A minibinder for ribosomal RNA large subunit methyltransferase H

Our starting design was a 67-residue minibinder, modelled with its first and third helices lying against a mostly helical surface of bacterial ribosomal RNA large subunit methyltransferase H. Every structure and binding effect here came from computational prediction, and none was measured.

The target: MRVTIAAIGKAKPGILRDLYRHYAERSRWPVVLKEMEVKAKLPAPEMMAREAALLLEAVPSGARLVALDERGRDLSSADLAATLGGWRDGGTGDIAFVIGGADGLDENVRRQADLLLAFGRATWPHMMVRGMLAEQLYRAQQILAGHPYHRE

The starting binder: DEMRRRILELLDAQDEVQQAQRRGEDVRGLIREAQAMLRELEENANEDERAFLRLQRGNLERAVAAQ

The predicted pose of the binder on its target:
Amino acid sequence: MRVTIAAIGKAKPGILRDLYRHYAERSRWPVVLKEMEVKAKLPAPEMMAREAALLLEAVPSGARLVALDERGRDLSSADLAATLGGWRDGGTGDIAFVIGGADGLDENVRRQADLLLAFGRATWPHMMVRGMLAEQLYRAQQILAGHPYHRE
Amino acid sequence: DEMRRRILELLDAQDEVQQAQRRGEDVRGLIREAQAMLRELEENANEDERAFLRLQRGNLERAVAAQ
């Protein structure tokens, strides 16, 4: 199962990039990070709309769409593993996670998502969220590996 | 550079807590060690490092609650 992470913002060298890399490099699933940004300075609603267009263009055709949103479901690692496992077992080949910028995600992205996902109710720096996601994906893979399927 | 190395060591310690906990082992000593590493790092952390350390503190608190 291939994972695409489409994220607003280009990480500079530092701990937030290191957090992402630490877990992405340990991932058993192919993970691709697509970083993008809107270069113009715009009012927040217009900025969010432009960012949404970039994010949605990065989503592979037919992928399950997960939007990272503070109003989303606060899933345990076990619940996230069960969700991803169920999609994989149901024939899903691609999962795309989208992460908005500092102003958040446009409603158009939220409406198209198969899942809205939160990491608790606390506000996190938007550049940290991709690393938190990579960590949770790694934990989900470890949980799924603890339930090896019986070979036929 | 030194701060980065120690932060990566904290990540490894946190991963070990989770692995040992999944094996059903007593992780109280591992948690105490990770908490000590975290407290030491907080003394000179910049803004991004504080956000990272806040995440790790939450992870450790959940591990304690699961004991």
């Amino acid at each position: 199962m291939r994972v695409t992470i489409a994220a607003i913002g280009k990480a500079k060298p530092g701990i937030l990039r290191d957090l992402y890399r630490h877990y992405a490099e340990r991932s058993r699933w192919p993970v691709v990070l697509k970083e993008m940004e809107v270069k113009a300075k715009l009012p927040a609603p217009e900025m969010m709309a432009r960012e949404a267009a970039l994010l949605l263009e990065a989503v592979p055709s037919g992928a399950r769409l997960v939007a990272l949103d503070e109003r989303g479901r606060d899933l345990s690692s076990a619940d996230l593993a069960a969700t991803l496992g169920g999609w994989r077992d149901g024939g899903t080949g691609d999962i795309a996670f989208v992460i908005g910028g500092a102003d958040g995600l446009d409603e158009n992205v939220r409406r198209q998502a198969d899942l809205l996902l939160a990491f608790g109710r606390a506000t996190w720096p938007h550049m940290m969220v991709r690393g938190m996601l990579a960590e949770q994906l790694y934990r989900a893979q470890q949980i799924l590996a603890g339930h090896p399927y019986h070979r036929e | 550079d030194e701060m980065r190395r120690r932060i990566l060591e904290l990540l490894d310690a946190q991963d070990e807590v989770q692995q040992a906990q999944r094996r059903g082992e007593d992780v109280r000593g591992l948690i105490r060690e990770a908490q000590a590493m975290l407290r030491e790092l907080e003394e000179n952390a910049n803004e991004d490092e504080r956000a990272f350390l806040r995440l790790q503190r939450g992870n450790l608190e959940r591990a304690v609650a699961a004991q």

Along the binder's first helix, contacts ran from Arg4, paired with target Asp18, to Arg22, resting against target Gln142. Its third helix set Ala51, Phe52 and Leu55 against hydrophobic side chains. Each candidate was built from, and compared with, the best design so far, which I'll call the baseline.

Grafting Gln18Phe/Gln19Glu onto the first helix greatly improved the predicted grip, and both mutations were carried forward. Phe18 kept the glutamine's contact with target Arg139 and added Gln142. Glu19 hydrogen-bonded to target Tyr138 and Gln142, which Gln19 had only grazed, and binder Gln14 gained bonds to target Tyr23 and Glu135. Broader packing and better hydrogen bonding may both have contributed.

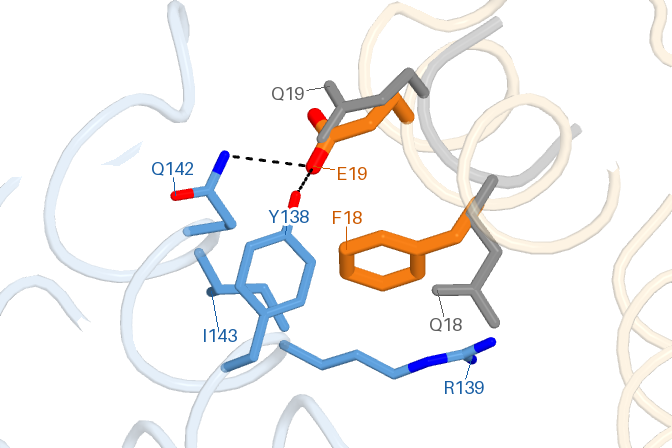
Gln18Phe/Gln19Glu, with old side chains in gray, new ones in orange, and target Tyr138, Arg139 and Gln142 in blue. Here and below, any dashes link polar atoms that lie close in one sampled model; the discussion ignores those that don't recur across predictions.

Asp12Glu/Gln14Lys made predicted binding much weaker. Gln14 had hydrogen-bonded to target Tyr23, Glu135 and Arg139. Lysine formed a salt bridge with that glutamate but brought positive charge near the arginine, while binder position 12 lost its faint contacts.

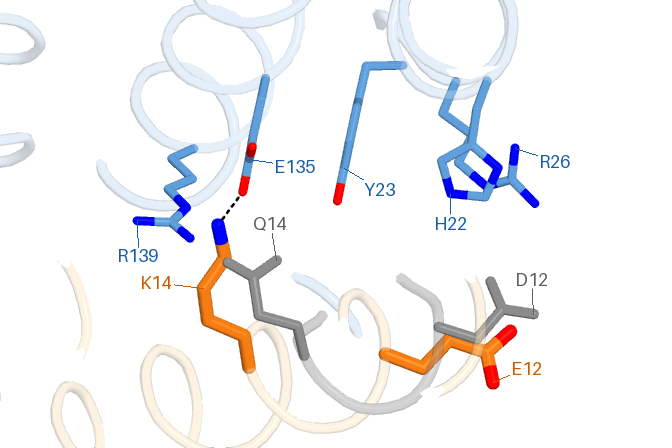
Asp12Glu/Gln14Lys near target Tyr23, Arg26, Glu135 and Arg139.

The predicted outcome of Arg4Asn/Phe18Thr was a much less stable complex, with no reliable placement of the binder. Giving up both the salt bridge to target Asp18 and the ring against target Arg139 plausibly cost too much.

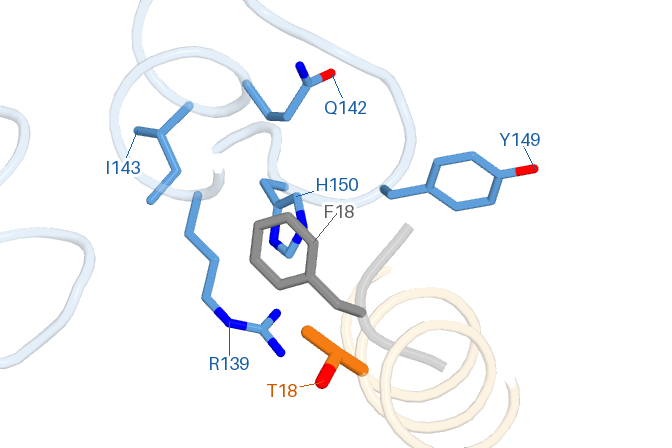
Phe18Thr near target Arg139, Gln142 and Ile143.

Putting Ala51Tyr/Arg54Asn into the third helix sharply loosened the modelled grip. Ala51 had nestled against target Pro125, while Arg54 had lain along target Trp124 and bonded to the backbone of Thr123. The candidate's position was too uncertain to show what replaced those contacts.

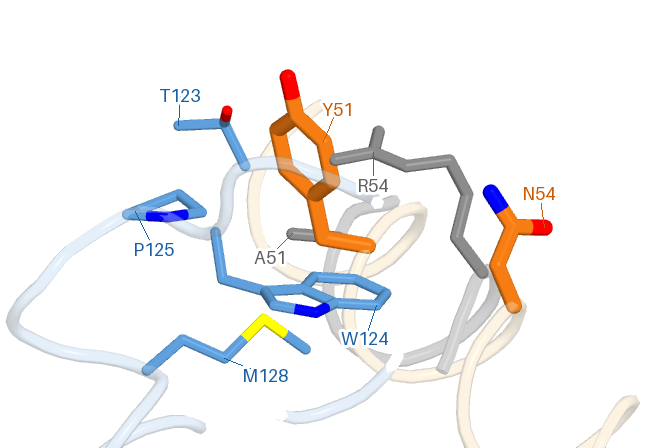
Ala51Tyr/Arg54Asn beside target Thr123, Trp124 and Pro125.

Arg4Ser made computed binding far weaker. Serine, short and neutral, only brushed target Asp18, where arginine had formed a salt bridge. Because this mutation came alone, it suggested that the charge pair was an important anchor.

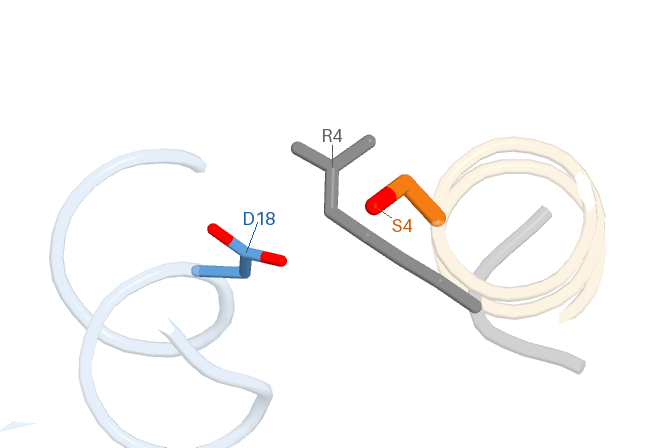
Arg4Ser opposite target Asp18.

Arg22Ala was predicted to destabilize the complex. At the far end of the first helix, arginine had leaned on target Gln142 and Ile143 and bonded to the former's backbone. Alanine was apparently too short to reach either.

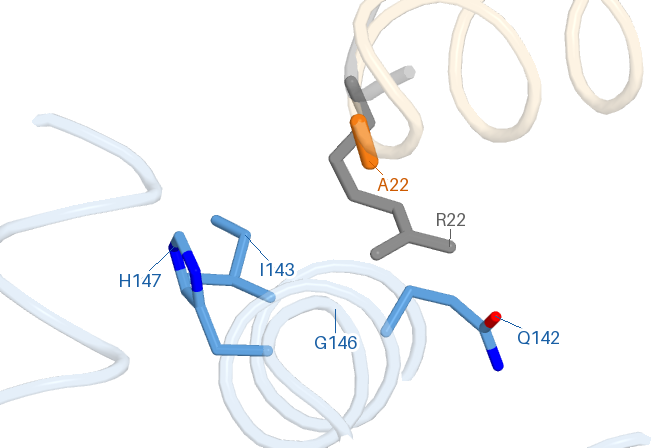
Arg22Ala near target Gln142 and Ile143.

Adding Phe52Ile/Gln56His to the third helix improved the predicted grip, and this became the baseline. Phe52 had touched target Ile15 and Leu19; isoleucine reached Leu16 and Met128 as well, while binder His56 only skimmed the surface. The branched side chain probably fitted this hydrophobic patch better, though this candidate could not separate the two mutations.

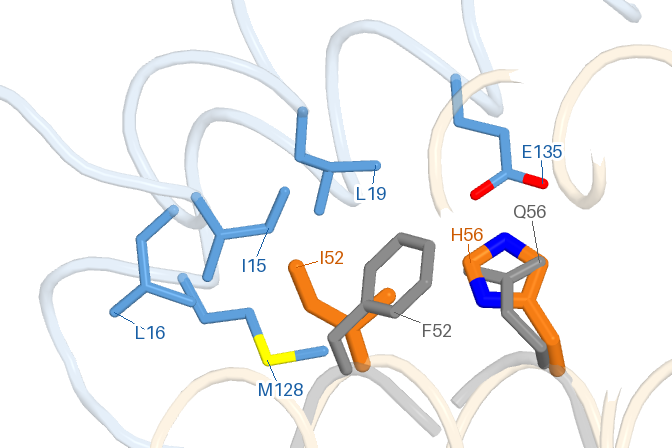
Phe52Ile/Gln56His with target Ile15, Leu16, Leu19, Met128 and Glu135.

Phe18Gln/Leu55Phe made modelled binding weaker. Gln18 still met target Arg139, and Phe55 kept leucine's target partners, Trp124, Met128 and Met132, while adding Glu135. Binder Gln14 lost its bond to that glutamate, so the larger ring may have disturbed its polar neighbours.

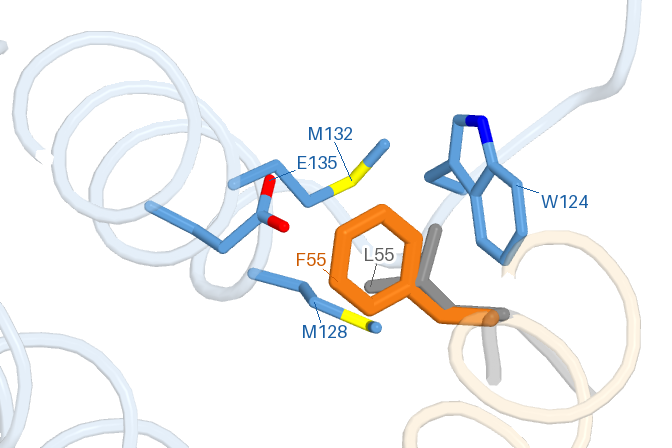
Leu55Phe against target Trp124, Met128, Met132 and Glu135.

For Asp48Phe/Arg54Trp, the prediction was a greatly destabilized complex. Position 48 traded target Leu16 for Pro125, and Trp54 lost arginine's backbone bond to target Thr123 and most of its contact with Trp124. The binder shifted, so the cost may have been spread across both contacting helices.

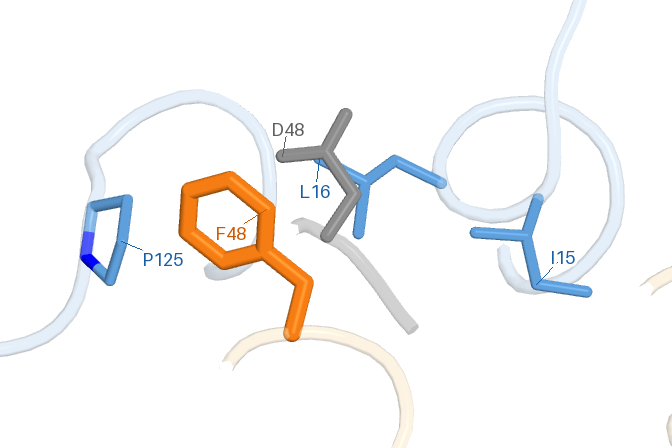
Asp48Phe near target Ile15, Leu16 and Pro125.

Grafting Arg4Tyr/Leu55Ile onto the baseline greatly loosened its predicted grip, and no dependable arrangement emerged. Tyrosine lacked the charge to pair with target Asp18, and isoleucine changed the shape offered to the target's methionines.

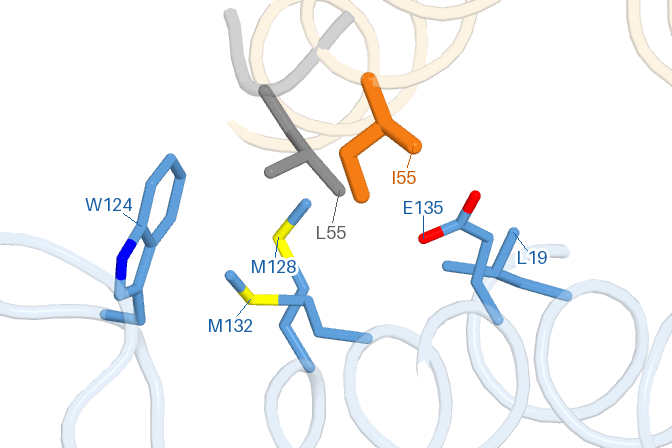
Leu55Ile with target Leu19, Trp124, Met128 and Met132.

Arg4Glu/Leu55Ile made expected binding much weaker, again leaving the binder's placement unresolved. Glutamate would presumably repel target Asp18. Since Ile55 appeared only alongside the loss of Arg4, its own effect remained unknown.

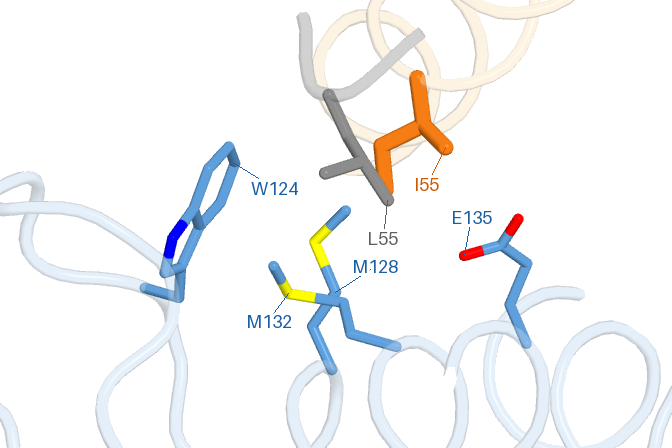
Leu55Ile beside target Trp124, Met128 and Met132.

The computed outcome of His56Gln was a more stable complex, and this return to the starting residue joined the baseline. Histidine had grazed target Leu19 and Glu135; glutamine grazed only the latter. Binder Gln14 gained a bond to target Arg139, so the benefit may have been indirect. With position 56 restored, the earlier gain could be credited to Ile52.

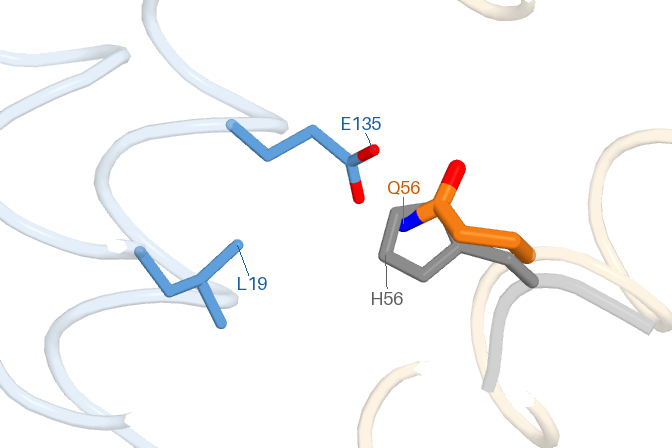
His56Gln near target Leu19 and Glu135.

Introducing Phe18Leu left the predicted grip about the same, so phenylalanine stayed. The ring had covered target Arg139, Gln142 and Ile143, whereas leucine covered Tyr138, Arg139 and Gln142. Either sizeable hydrophobic side chain seemed to serve.

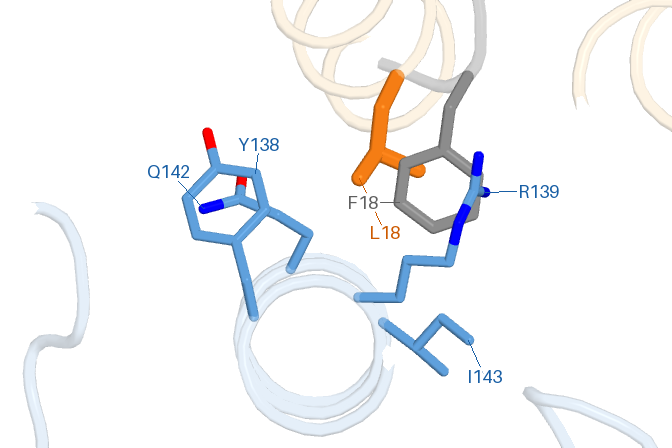
Phe18Leu among target Tyr138, Arg139, Gln142 and Ile143.

Asp15Gly/Phe18Gln made predicted binding weaker. Glycine gave up aspartate's hydrogen bonds to target His22 and Tyr23, and of the ring's target partners Gln18 kept only Arg139. Glycine also tends to destabilize helices, which may have added to the cost.

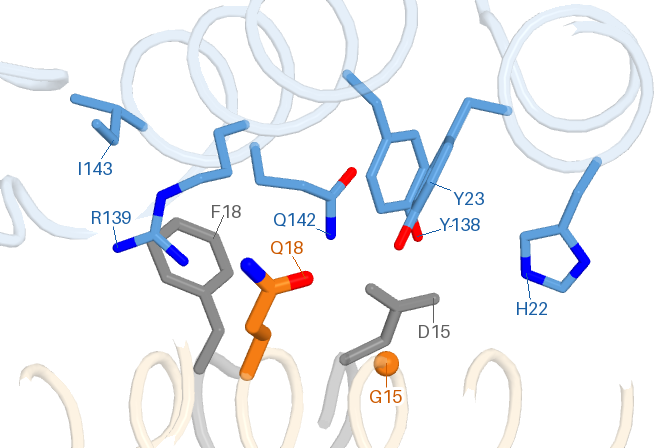
Asp15Gly/Phe18Gln with target His22, Tyr23, Arg139 and Gln142.

With Leu55Phe/Asn59Ala, the modelled complex became less stable. Alanine removed Asn59's hydrogen bond to target Glu135, while Phe55 extended to that same glutamate. Both candidates carrying Phe55 lost the contact between binder Ala51 and target Met128, hinting at crowding, though neither tested the ring alone.

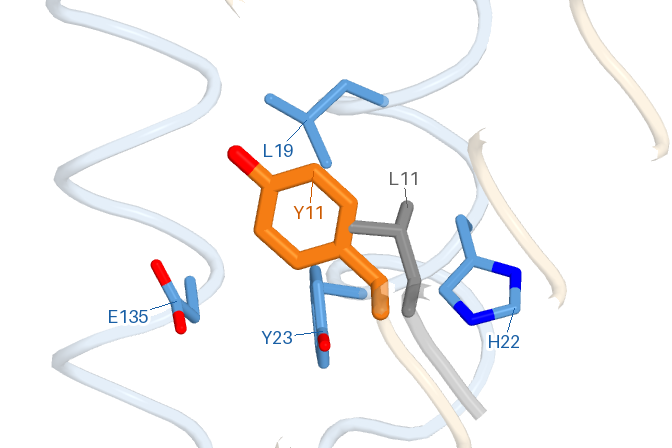
Leu11Tyr near target Leu19, His22, Tyr23 and Glu135.

One candidate came just before that pair, and belongs ahead of it in the series: adding Arg4Ser/Leu11Tyr loosened the predicted grip. The salt bridge to target Asp18 disappeared. Leu11 had rested on target Leu19 and His22, while tyrosine reached Leu19, Tyr23 and Glu135. Since Arg4Ser had been costly alone, the tyrosine was not necessarily harmful.

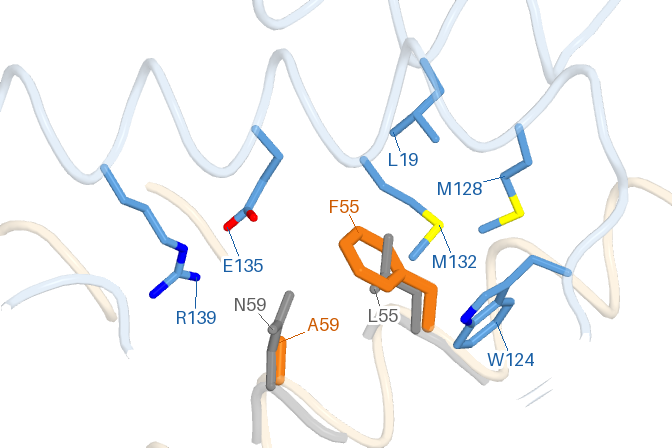
Leu55Phe/Asn59Ala near target Met128, Met132, Glu135 and Arg139.

Asp15Thr made computed binding little different and was not kept. Threonine retained the bond to target Tyr23, lost the one to His22 and touched Tyr138. It also removed a negative charge near target Glu135, so gains and losses may have balanced.

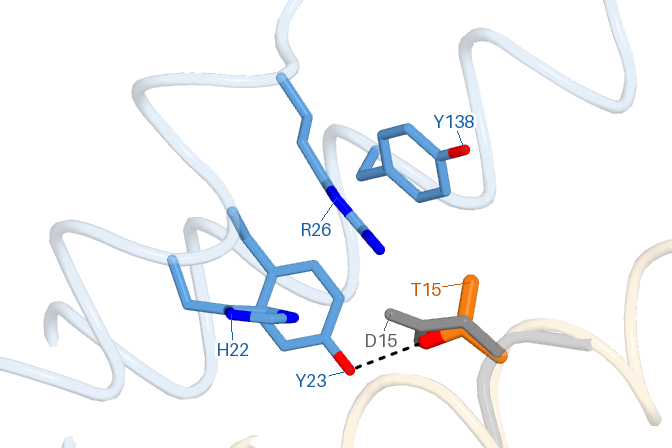
Asp15Thr beside target His22, Tyr23 and Tyr138.

The predicted outcome of Gln14Lys/Ala51Trp was a complex about as stable as before, and the baseline stood. Lysine again paired with target Glu135 close to the like charge of Arg139. Trp51 added target Trp124 to alanine's contacts with Pro125 and Met128, perhaps offsetting a cost from the lysine.

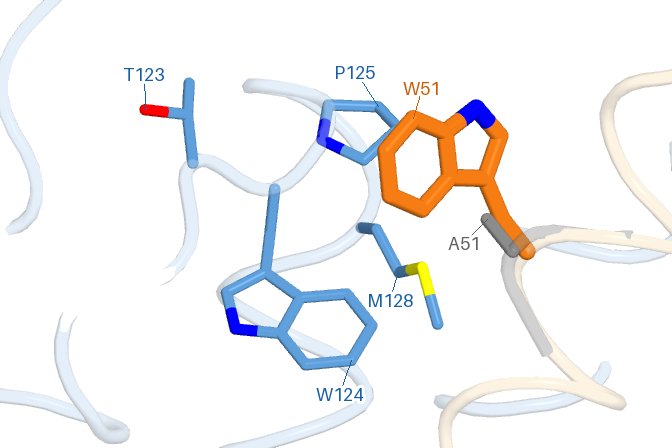
Ala51Trp against target Trp124, Pro125 and Met128.

Grafting Asp15Trp/Ala51Ile onto the baseline loosened the modelled grip severely. Tryptophan may have been too bulky where aspartate had bonded to target His22 and Tyr23, and isoleucine may have fitted poorly by target Pro125. Without a trustworthy structure, the cause stayed open.

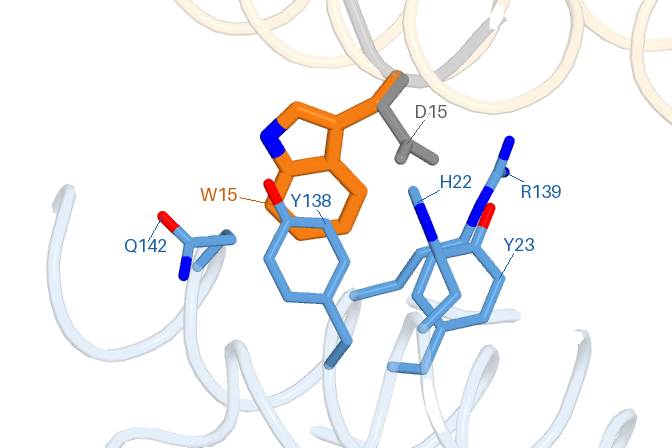
Asp15Trp, laid onto the baseline's pose, near target His22, Tyr23 and Tyr138.

The best design overall carried Gln18Phe/Gln19Glu/Phe52Ile, and was predicted to bind far better than the start, with a confidently modelled interface.

Its sequence: DEMRRRILELLDAQDEVFEAQRRGEDVRGLIREAQAMLRELEENANEDERAILRLQRGNLERAVAAQ

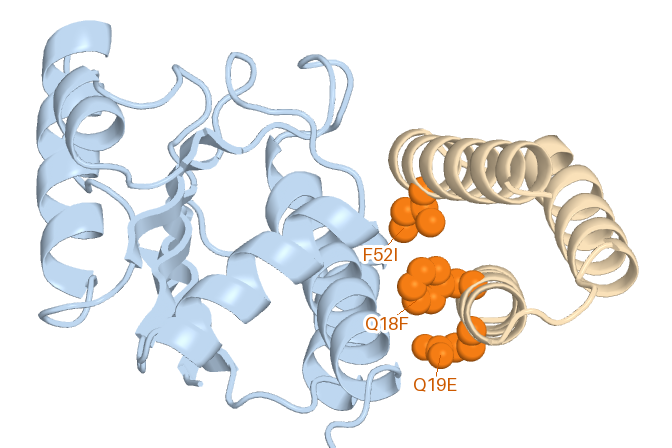
The final complex, with the target pale blue, the binder pale orange and side chains that differ from the start as orange spheres.

So what did this target want from a binder? On the binder's first helix, the predictions favored arginine at both ends of the interface, Arg4 for target Asp18 and Arg22 for the backbone of target Gln142. Between them, they favored hydrogen-bonding side chains at 14 and 15, and phenylalanine or leucine at 18 alongside Glu19. On the third helix, they favored Ile52 and Leu55 against the hydrophobic patch, Arg54 reaching the target's loop, Asn59 bonding to target Glu135, and glutamine over histidine at 56.

The clearest thing to avoid was shortening either flanking arginine. The predictions also went against polar residues at 18, glycine or tryptophan at 15, phenylalanine at 55 and the loss of Arg54, although those warnings all came from paired mutations.